Student: The target is a DUF6514 family protein from Dysosmobacter, possibly just one domain of it: MEKSLAGIAWCKGNPVHYYLLTEELENELKLYGVSVSYLGETAQTRGLTLSYQGAMRLLDLLRRGTVTPVTACDVVMDWLLDQD

The starting nanobody, numbered sequentially along the chain, is: QVQLVESGGGSVQAGGSLRLSCAASGYKLSAAIAGWFRQAPGKEREGVAALSYLAGSTYYADSVKGRFTVSLDNAKNTVYLQMNSLKPEDTALYYCAAYEIVFERDYSGDSKGYWGQGTQVTVSA

Computed backbone of the complex, before any changes:
Amino acid sequence: MEKSLAGIAWCKGNPVHYYLLTEELENELKLYGVSVSYLGETAQTRGLTLSYQGAMRLLDLLRRGTVTPVTACDVVMDWLLDQD
Amino acid sequence: QVQLVESGGGSVQAGGSLRLSCAASGYKLSAAIAGWFRQAPGKEREGVAALSYLAGSTYYADSVKGRFTVSLDNAKNTVYLQMNSLKPEDTALYYCAAYEIVFERDYSGDSKGYWGQGTQVTVSA
């Protein structure tokens, strides 16, 4: 499992970090997820999508909304269920 | 308990087609990344094709793009691999696998995969 910083937002003067999670299964097959950290708390979703671009778009949505760990999993679930 | 059962393997001449099926019980494939892996004699196992139903995403190995199609029938809880234009190089034991989407408050290790027993595909020249 690799974790790479994909974005930062600021909430009440403190940084919220948005990470791409990458998990390599076999050869070039990768699973992507997202992680949100704020003030020592972390919420994340593993095995979310096979699409790098999809994961990065979700991370941008989380960053633009200044989503914090408290609500991150709910926001990701809503995003998944809004897919047709 | 989760079970994955593959079927549809067999022997075919080059240029032919086969459709593999993987029926799942004990877990909904629509809540997972479901896909196909293969292992040829003397080679390491490799990912062939996979999909994430909820996220609407797919993966294909470069060697099978344009020839193989992965799909899921949610009502039957079954993932398929349609293999067209088969080549001798596609000869392998094909496995179905599923990986759960995990929501968590801690970072904790690798995704858990459920695996079938495999079905043999043999493509003769």

Tutor: None of these binders has been made or assayed, so the structures and binding effects are all predictions.

Student: The first round is Y59S+Y107F. The binder's Tyr59, in CDR2, rests on target Leu29 and Leu50, while Tyr107, in CDR3, grazes target Gln44. What happens?

Tutor: The pair is expected to reduce affinity, so the starting design remains the incumbent. Ser59 reaches only Leu50, and Phe107 finds no steady partner. The binder's Phe37 also loses Leu29, so poorer coverage of that leucine may be the cost.

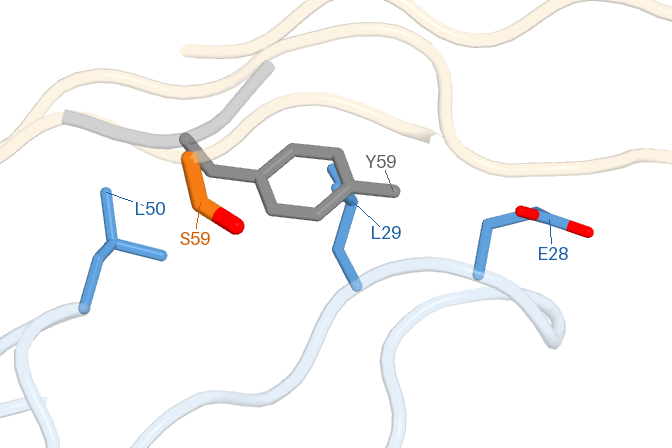
Y59S near target Glu28, Leu29 and Leu50, with the old side chain gray, the new one orange and target residues blue. Dashes in these pictures mark polar contacts in a single prediction; only those that persist from model to model count as bonds in the text.

Student: What about T58Q+Y59L+F103K? Besides Tyr59, this replaces Thr58, which brushes target Leu50, and CDR3's Phe103, which lies against target Thr45, Cys73, Val76 and Met77.

Tutor: It is predicted to destabilize the complex severely, and no reliable binding arrangement emerges. Putting lysine's charge against a largely hydrophobic helix face is the likeliest problem, though three mutations share the blame.

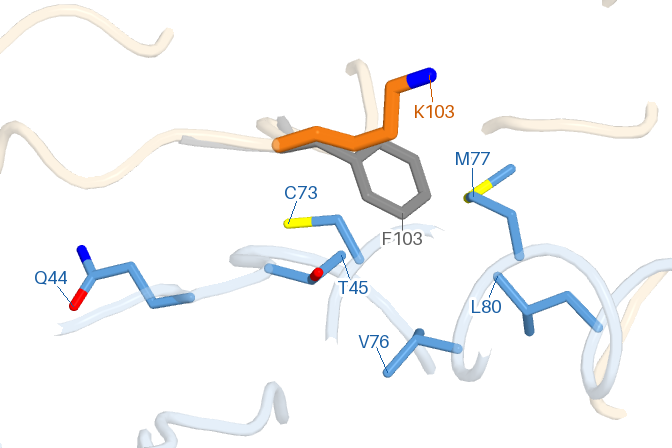
F103K with target Thr45, Cys73, Val76 and Met77.

Student: I101K+Y107K changes the lightly engaged Tyr107 and also CDR3's Ile101, which contacts target Leu48.

Tutor: Expect a large reduction in affinity, again without a trustworthy model of the complex. Lys101 would probably have to shed water beside a leucine that offers its charge nothing in return.

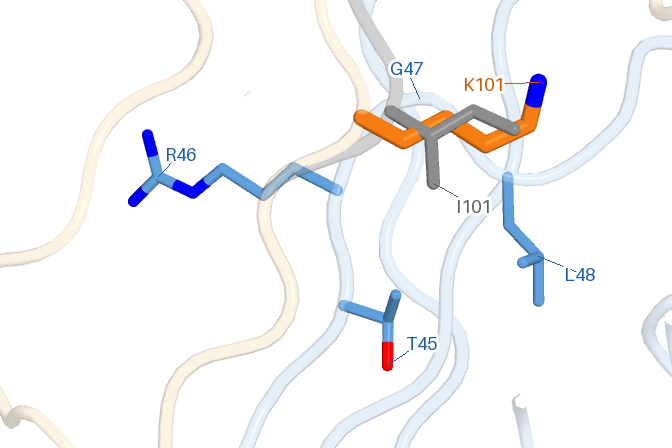
I101K with target Thr45, Arg46, Gly47 and Leu48.

Student: And I101D+F103M, replacing the residues that face target Leu48 and the helix around Val76?

Tutor: That is also predicted to destabilize the complex greatly, leaving the binder's placement uncertain. Methionine preserves hydrophobic character, so I suspect the aspartate more.

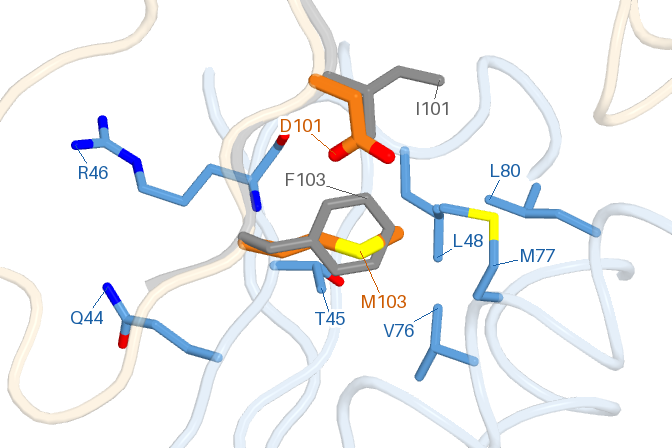
I101D+F103M amid target Thr45, Leu48, Val76, Met77 and Leu80.

Student: I101L+Y107D revisits the positions beside target Leu48 and Gln44. How does it compare?

Tutor: Predicted affinity is essentially unchanged, and the incumbent stays. Leu101 touches target Thr45 as well as Leu48, and Asp107 forms a salt bridge with target Lys3. Position 101 seems to tolerate another nonpolar side chain, but added contacts need not bring a net gain.

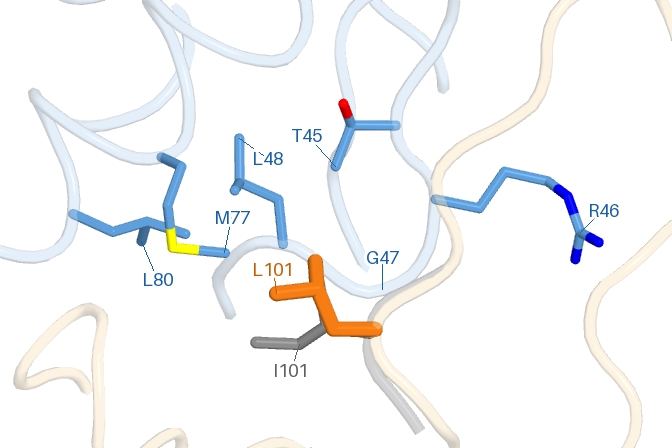
I101L with target Thr45, Leu48, Met77 and Leu80.

Student: Next is S52A+D110E. CDR2's Ser52 hydrogen-bonds to the backbone of target Leu48. CDR3's Asp110 bonds through its backbone to target Arg46 and sits near target Glu23.

Tutor: This is expected to enhance affinity and becomes the incumbent. Ala52 trades the hydrogen bond for packing against target Leu50, while Glu110 only skims Arg46 and no longer crowds Glu23. Better nonpolar contact, less charge repulsion, or both could explain it.

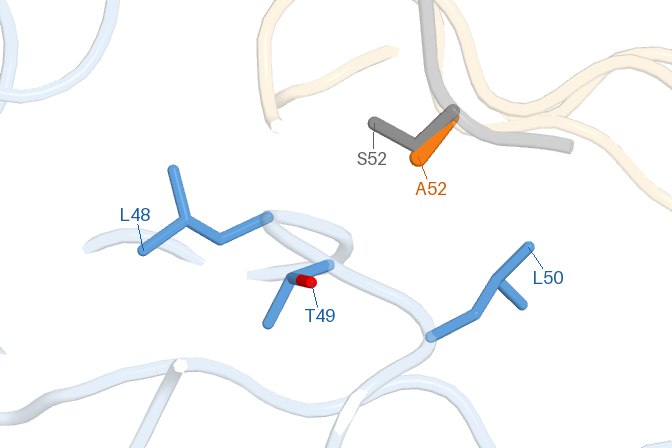
S52A beside target Leu48, Thr49 and Leu50.

Student: What of V102Y+G109D in CDR3? Val102 packs against target Arg46 and pairs with its backbone, and Gly109 just brushes it.

Tutor: The prediction is a less stable complex. Tyr102 keeps both interactions, and Asp109 only grazes target Met1 and Arg46, without a salt bridge. The contacts don't explain the decline.

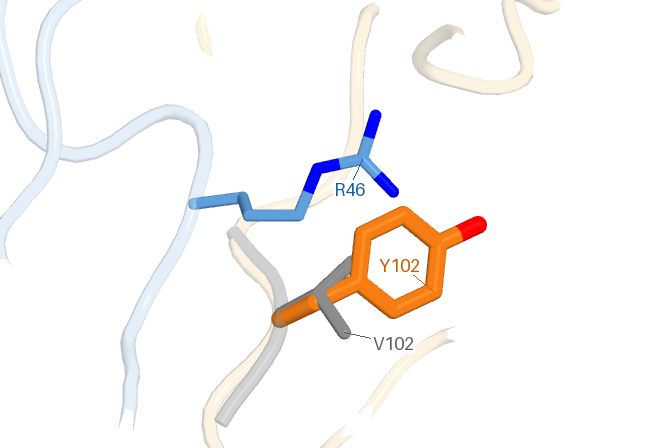
V102Y next to target Arg46.

Student: Y59H+G109V changes that glycine again, along with Tyr59, which now touches target Glu28, Leu29 and Leu50.

Tutor: Affinity is expected to fall. His59 holds both leucines but loses Glu28, and Val109 makes a backbone hydrogen bond to Arg46. The smaller, more polar ring may cover the patch less well, or the loop may need glycine's flexibility.

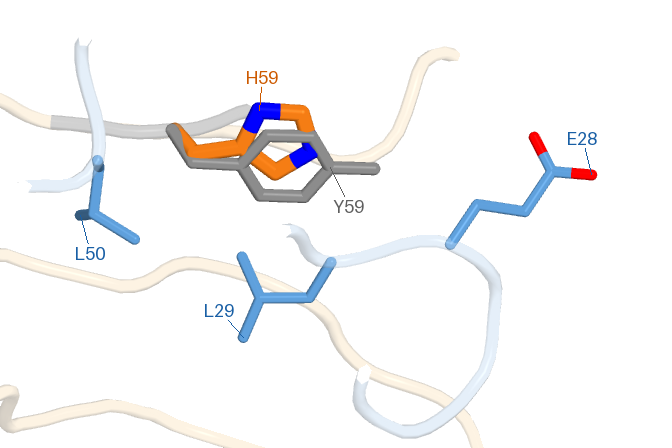
Y59H with target Glu28, Leu29 and Leu50.

Student: How does Y99E+I101E fare? CDR3's Tyr99 lies on target Leu25 and Leu31, and Ile101 on Leu48.

Tutor: It is predicted to destabilize the complex drastically, with no dependable binding mode. Two carboxylates would face leucines, probably at a heavy cost in lost hydration. Every charge tried at 101 has accompanied such a collapse.

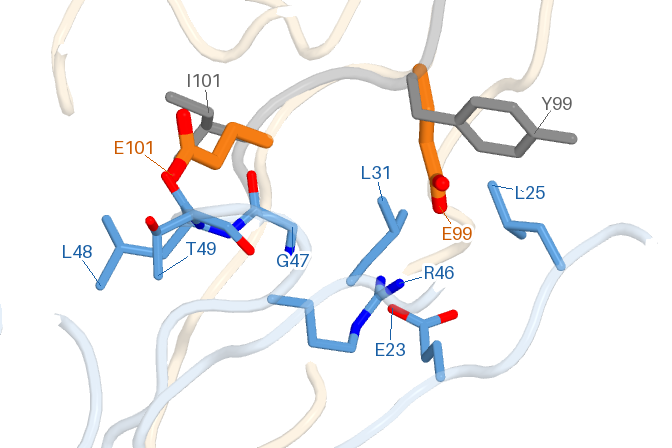
Y99E+I101E laid onto the earlier design's pose, near target Leu25, Leu31 and Leu48.

Student: Then D106G+Y107D. Asp106 pairs backbone to backbone with target Thr42, and Tyr107 still only grazes Gln44.

Tutor: These are predicted to stabilize the complex, and both join the incumbent. Gly106 keeps the backbone bond, Asp107 bridges to target Lys3, and the binder's Arg105 gains contact with target Pro69. Since Y107D was earlier part of a neutral pair, glycine may be helping the loop settle, but neither mutation appears alone.

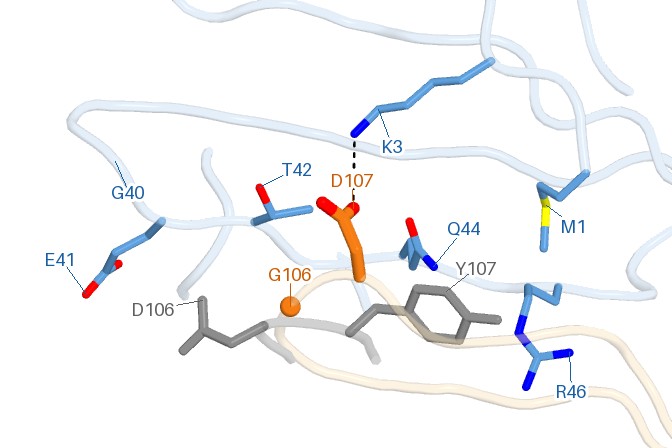
D106G+Y107D with target Lys3, Glu41, Thr42 and Gln44.

Student: In I101M+K112L, Ile101 is by now only loosely touching target residues 45 to 48 and Leu80, and CDR3's Lys112 has no steady partner. What follows?

Tutor: The combination is expected to reduce affinity. Met101 packs against Thr45, Leu48 and Leu80, but Leu112 finds nothing, and the binder's Asp107 loses its bridge to Lys3. That loss may outweigh the extra packing.

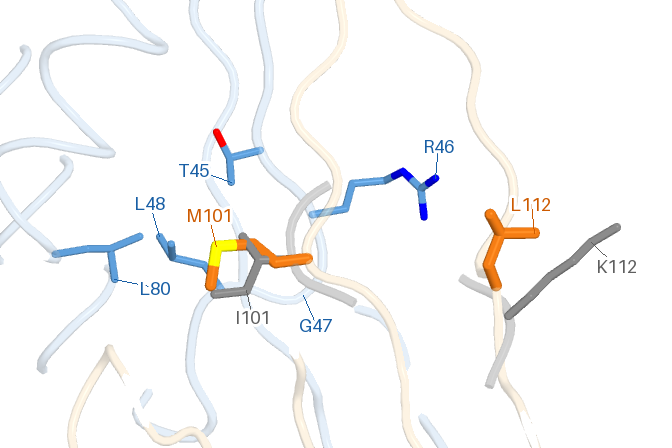
I101M+K112L with target Thr45, Arg46, Leu48 and Leu80.

Student: Y99T+G109A replaces the ring on target Leu25 and Leu31, and the glycine skimming target Met1 and Arg46.

Tutor: A steep drop in affinity is predicted. Thr99 reaches only Leu31, and although Ala109 gains a backbone bond to Arg46, the binder's Val102 stops packing there. Threonine is probably too small to span both leucines.

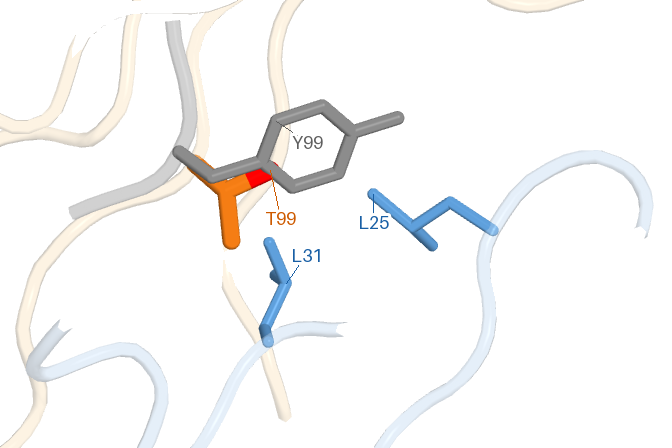
Y99T facing target Leu25 and Leu31.

Student: What about A55S+G109S+S111A? CDR2's Ala55 touches target Thr49, Gly109 is near Arg46, and CDR3's Ser111 hydrogen-bonds to target Glu23 and Arg46.

Tutor: The trio is predicted to destabilize the complex. Ser55 bonds to Thr49 and Ser109 to Arg46, but Ala111 gives up its predecessor's bonds, and the contacts with target Pro69 and Lys3 disappear. The new hydrogen bonds apparently do not repay those losses.

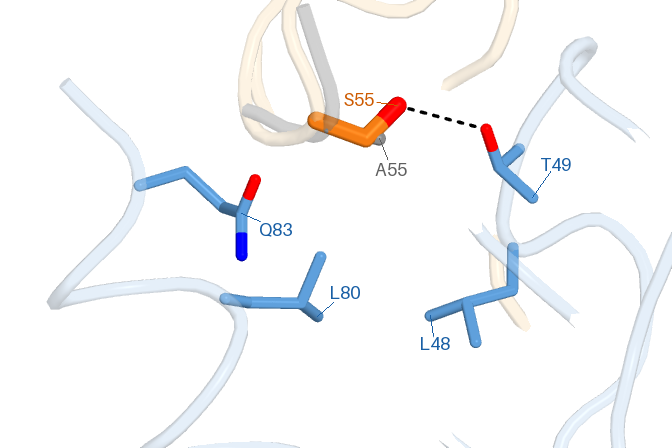
A55S with target Leu48, Thr49, Leu80 and Gln83.

Student: A55F+G106R enlarges two small residues, the alanine on target Thr49 and the glycine paired with target Thr42.

Tutor: Expected affinity goes down. Phe55 spreads over target Leu48, Thr49, Gly54, Trp79 and Leu80, yet Arg106 swaps the Thr42 pairing for a bond to Gln44, and Arg105 leaves Pro69. A disturbed CDR3 could be masking any benefit from the ring.

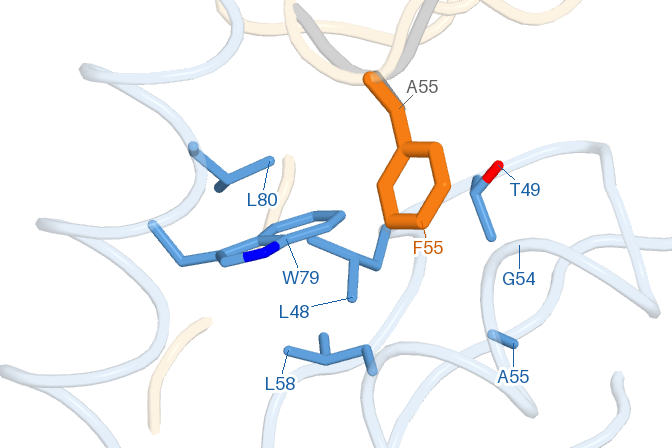
A55F among target Leu48, Thr49, Gly54, Trp79 and Leu80.

Student: And F103Y+G106A, at the ring on target Thr45, Cys73, Val76 and Met77, and that same glycine?

Tutor: This too is predicted to destabilize the complex. Tyr103 loses Val76, perhaps because its hydroxyl suits the nonpolar site poorly. Ala106 repeats the switch from Thr42 to Gln44, with Pro69 lost again, which suggests the loop prefers glycine here.

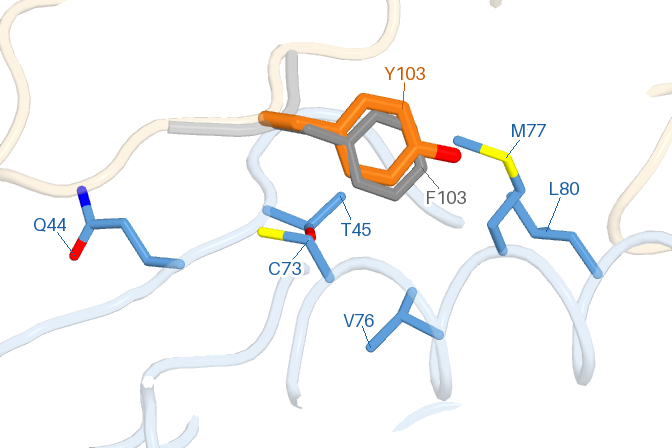
F103Y with target Thr45, Cys73, Val76 and Met77.

Student: A50M+I101M+F103M introduces three methionines. CDR2's Ala50 touches target Leu50, Ile101 sits loosely near Leu48, and Phe103 lies on the helix.

Tutor: The set is expected to enhance affinity, making it the new incumbent. Met50 reaches target Leu29 as well as Leu50, Met101 packs against Thr45, Gly47, Leu48 and Leu80, and Met103 retains all the phenylalanine's partners. Flexible nonpolar chains plausibly fill these spaces well together. I101M and F103M each appeared in a losing pair, so context matters.

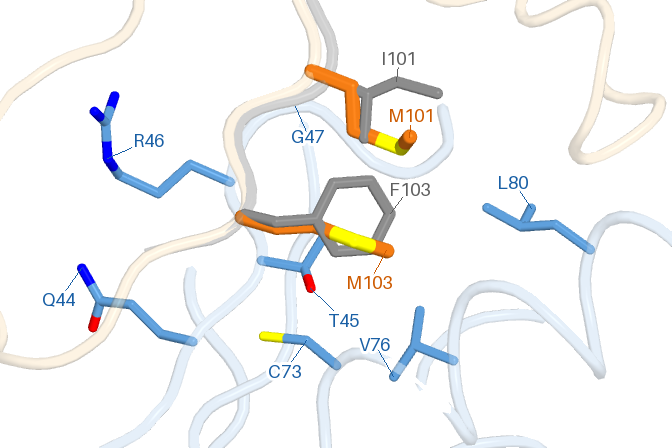
I101M+F103M with target Thr45, Gly47, Cys73, Val76 and Leu80.

Student: Now L54I+V102A. CDR2's Leu54 contacts target Leu80, and Val102 has its side-chain and backbone contacts with Arg46.

Tutor: The complex is predicted to be much less stable. Ile54 still meets Leu80, while Ala102 keeps the backbone bond but loses the packing. That loss may contribute, as may isoleucine's different branching, but the contacts alone hardly explain so large an effect.

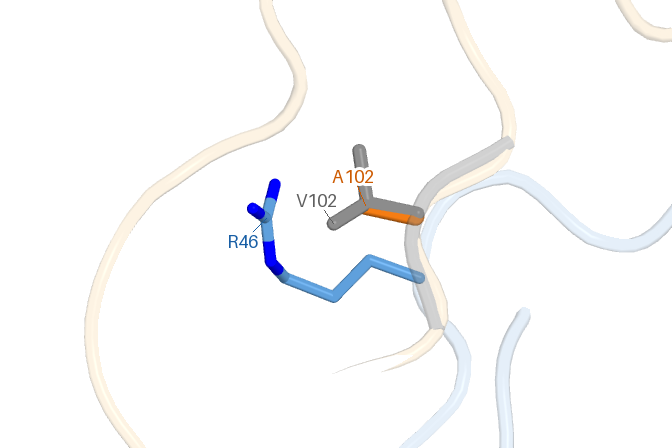
V102A beside target Arg46.

Student: What does E100K+K112L do? CDR3's Glu100 grazes target Arg46 and Gly47, and Lys112 lacks a stable contact.

Tutor: It is predicted to stabilize the complex and is carried forward. Lys100 remains peripheral, but Leu112 now packs against Arg46, while Val102 no longer does. The binder's Gly106 and Asp107 gain hydrogen bonds to target Gln44, though Ser57 and Tyr59 stop packing on target Leu50. Leu112 found no partner earlier, so the changed neighbors may help position it.

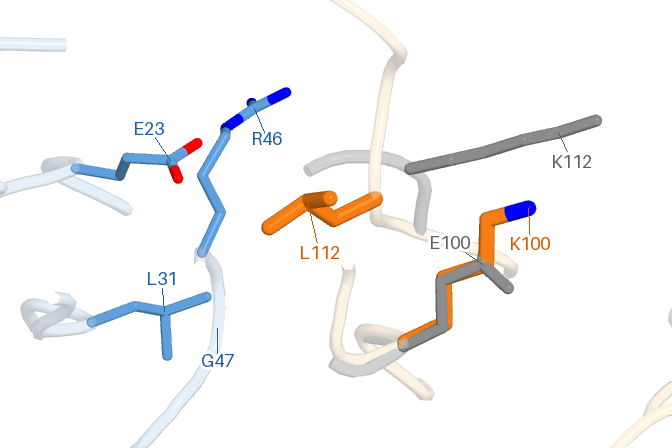
E100K+K112L with target Glu23, Leu31, Arg46 and Gly47.

Student: And Y59D+Y99W+L112V? Tyr59 touches target Leu29, Tyr99 covers Leu25 and Leu31, and Leu112 leans on Arg46.

Tutor: It is expected to reduce affinity sharply. Asp59 and Trp99 keep the same partners, but Val112 loses Arg46, and the binder's Phe37 loses Leu29. A charge beside leucine, an oversized ring or the shorter valine could each be responsible.

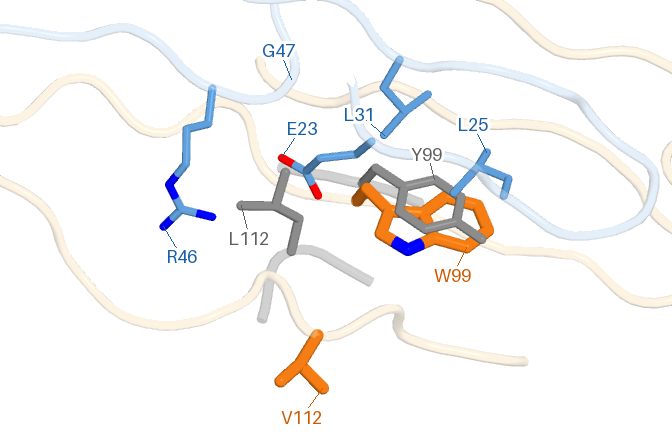
Y99W+L112V with target Leu25, Leu31 and Arg46.

Student: Which design comes out best overall?

Tutor: The incumbent carrying A50M+S52A+E100K+I101M+F103M+D106G+Y107D+D110E+K112L. Its interface is confidently modelled, and it is expected to enhance affinity greatly over the start. Its sequence is: QVQLVESGGGSVQAGGSLRLSCAASGYKLSAAIAGWFRQAPGKEREGVAMLAYLAGSTYYADSVKGRFTVSLDNAKNTVYLQMNSLKPEDTALYYCAAYKMVMERGDSGESLGYWGQGTQVTVSA

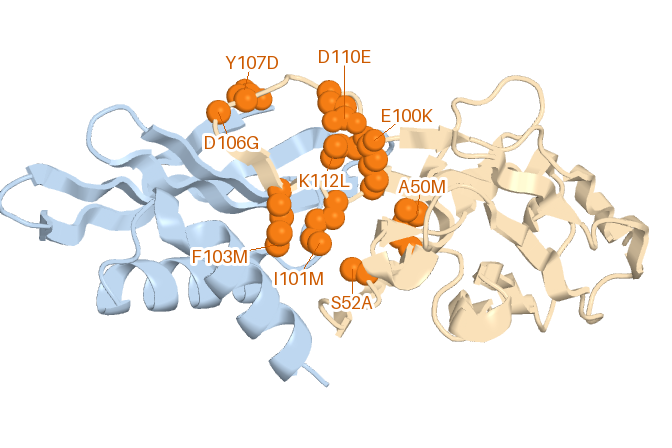
The final complex, with the target pale blue, the binder pale orange and side chains that differ from the start as orange spheres.

Student: So what does this target want from a binder?

Tutor: The predictions favor nonpolar coverage of two regions. Binder Met101 and Met103, helped by Leu54, fill the area between target Thr45, Leu48 and the helix bearing Cys73, Val76, Met77 and Leu80. Binder Ile33, Phe37, Met50, Ala52, Tyr59 and Tyr99 cover target Leu25, Leu29, Leu31 and Leu50. No replacement of either tyrosine appeared in an improved design.

They also favor CDR3 backbone pairing, with Val102, Glu104 and Gly106 bonded to target Arg46, Gln44 and Thr42, and Leu112 packed against Arg46. Polar side chains suit the edges, where binder Arg45 and Arg105 form salt bridges with target Glu26 and Glu41, and Ser57 bonds to target Thr49.

They argue against charges at binder positions 99, 101 and 103, shrinking Val102, and replacing Gly106 or Gly109. Because mutations always came in groups, these preferences are inferences about each position.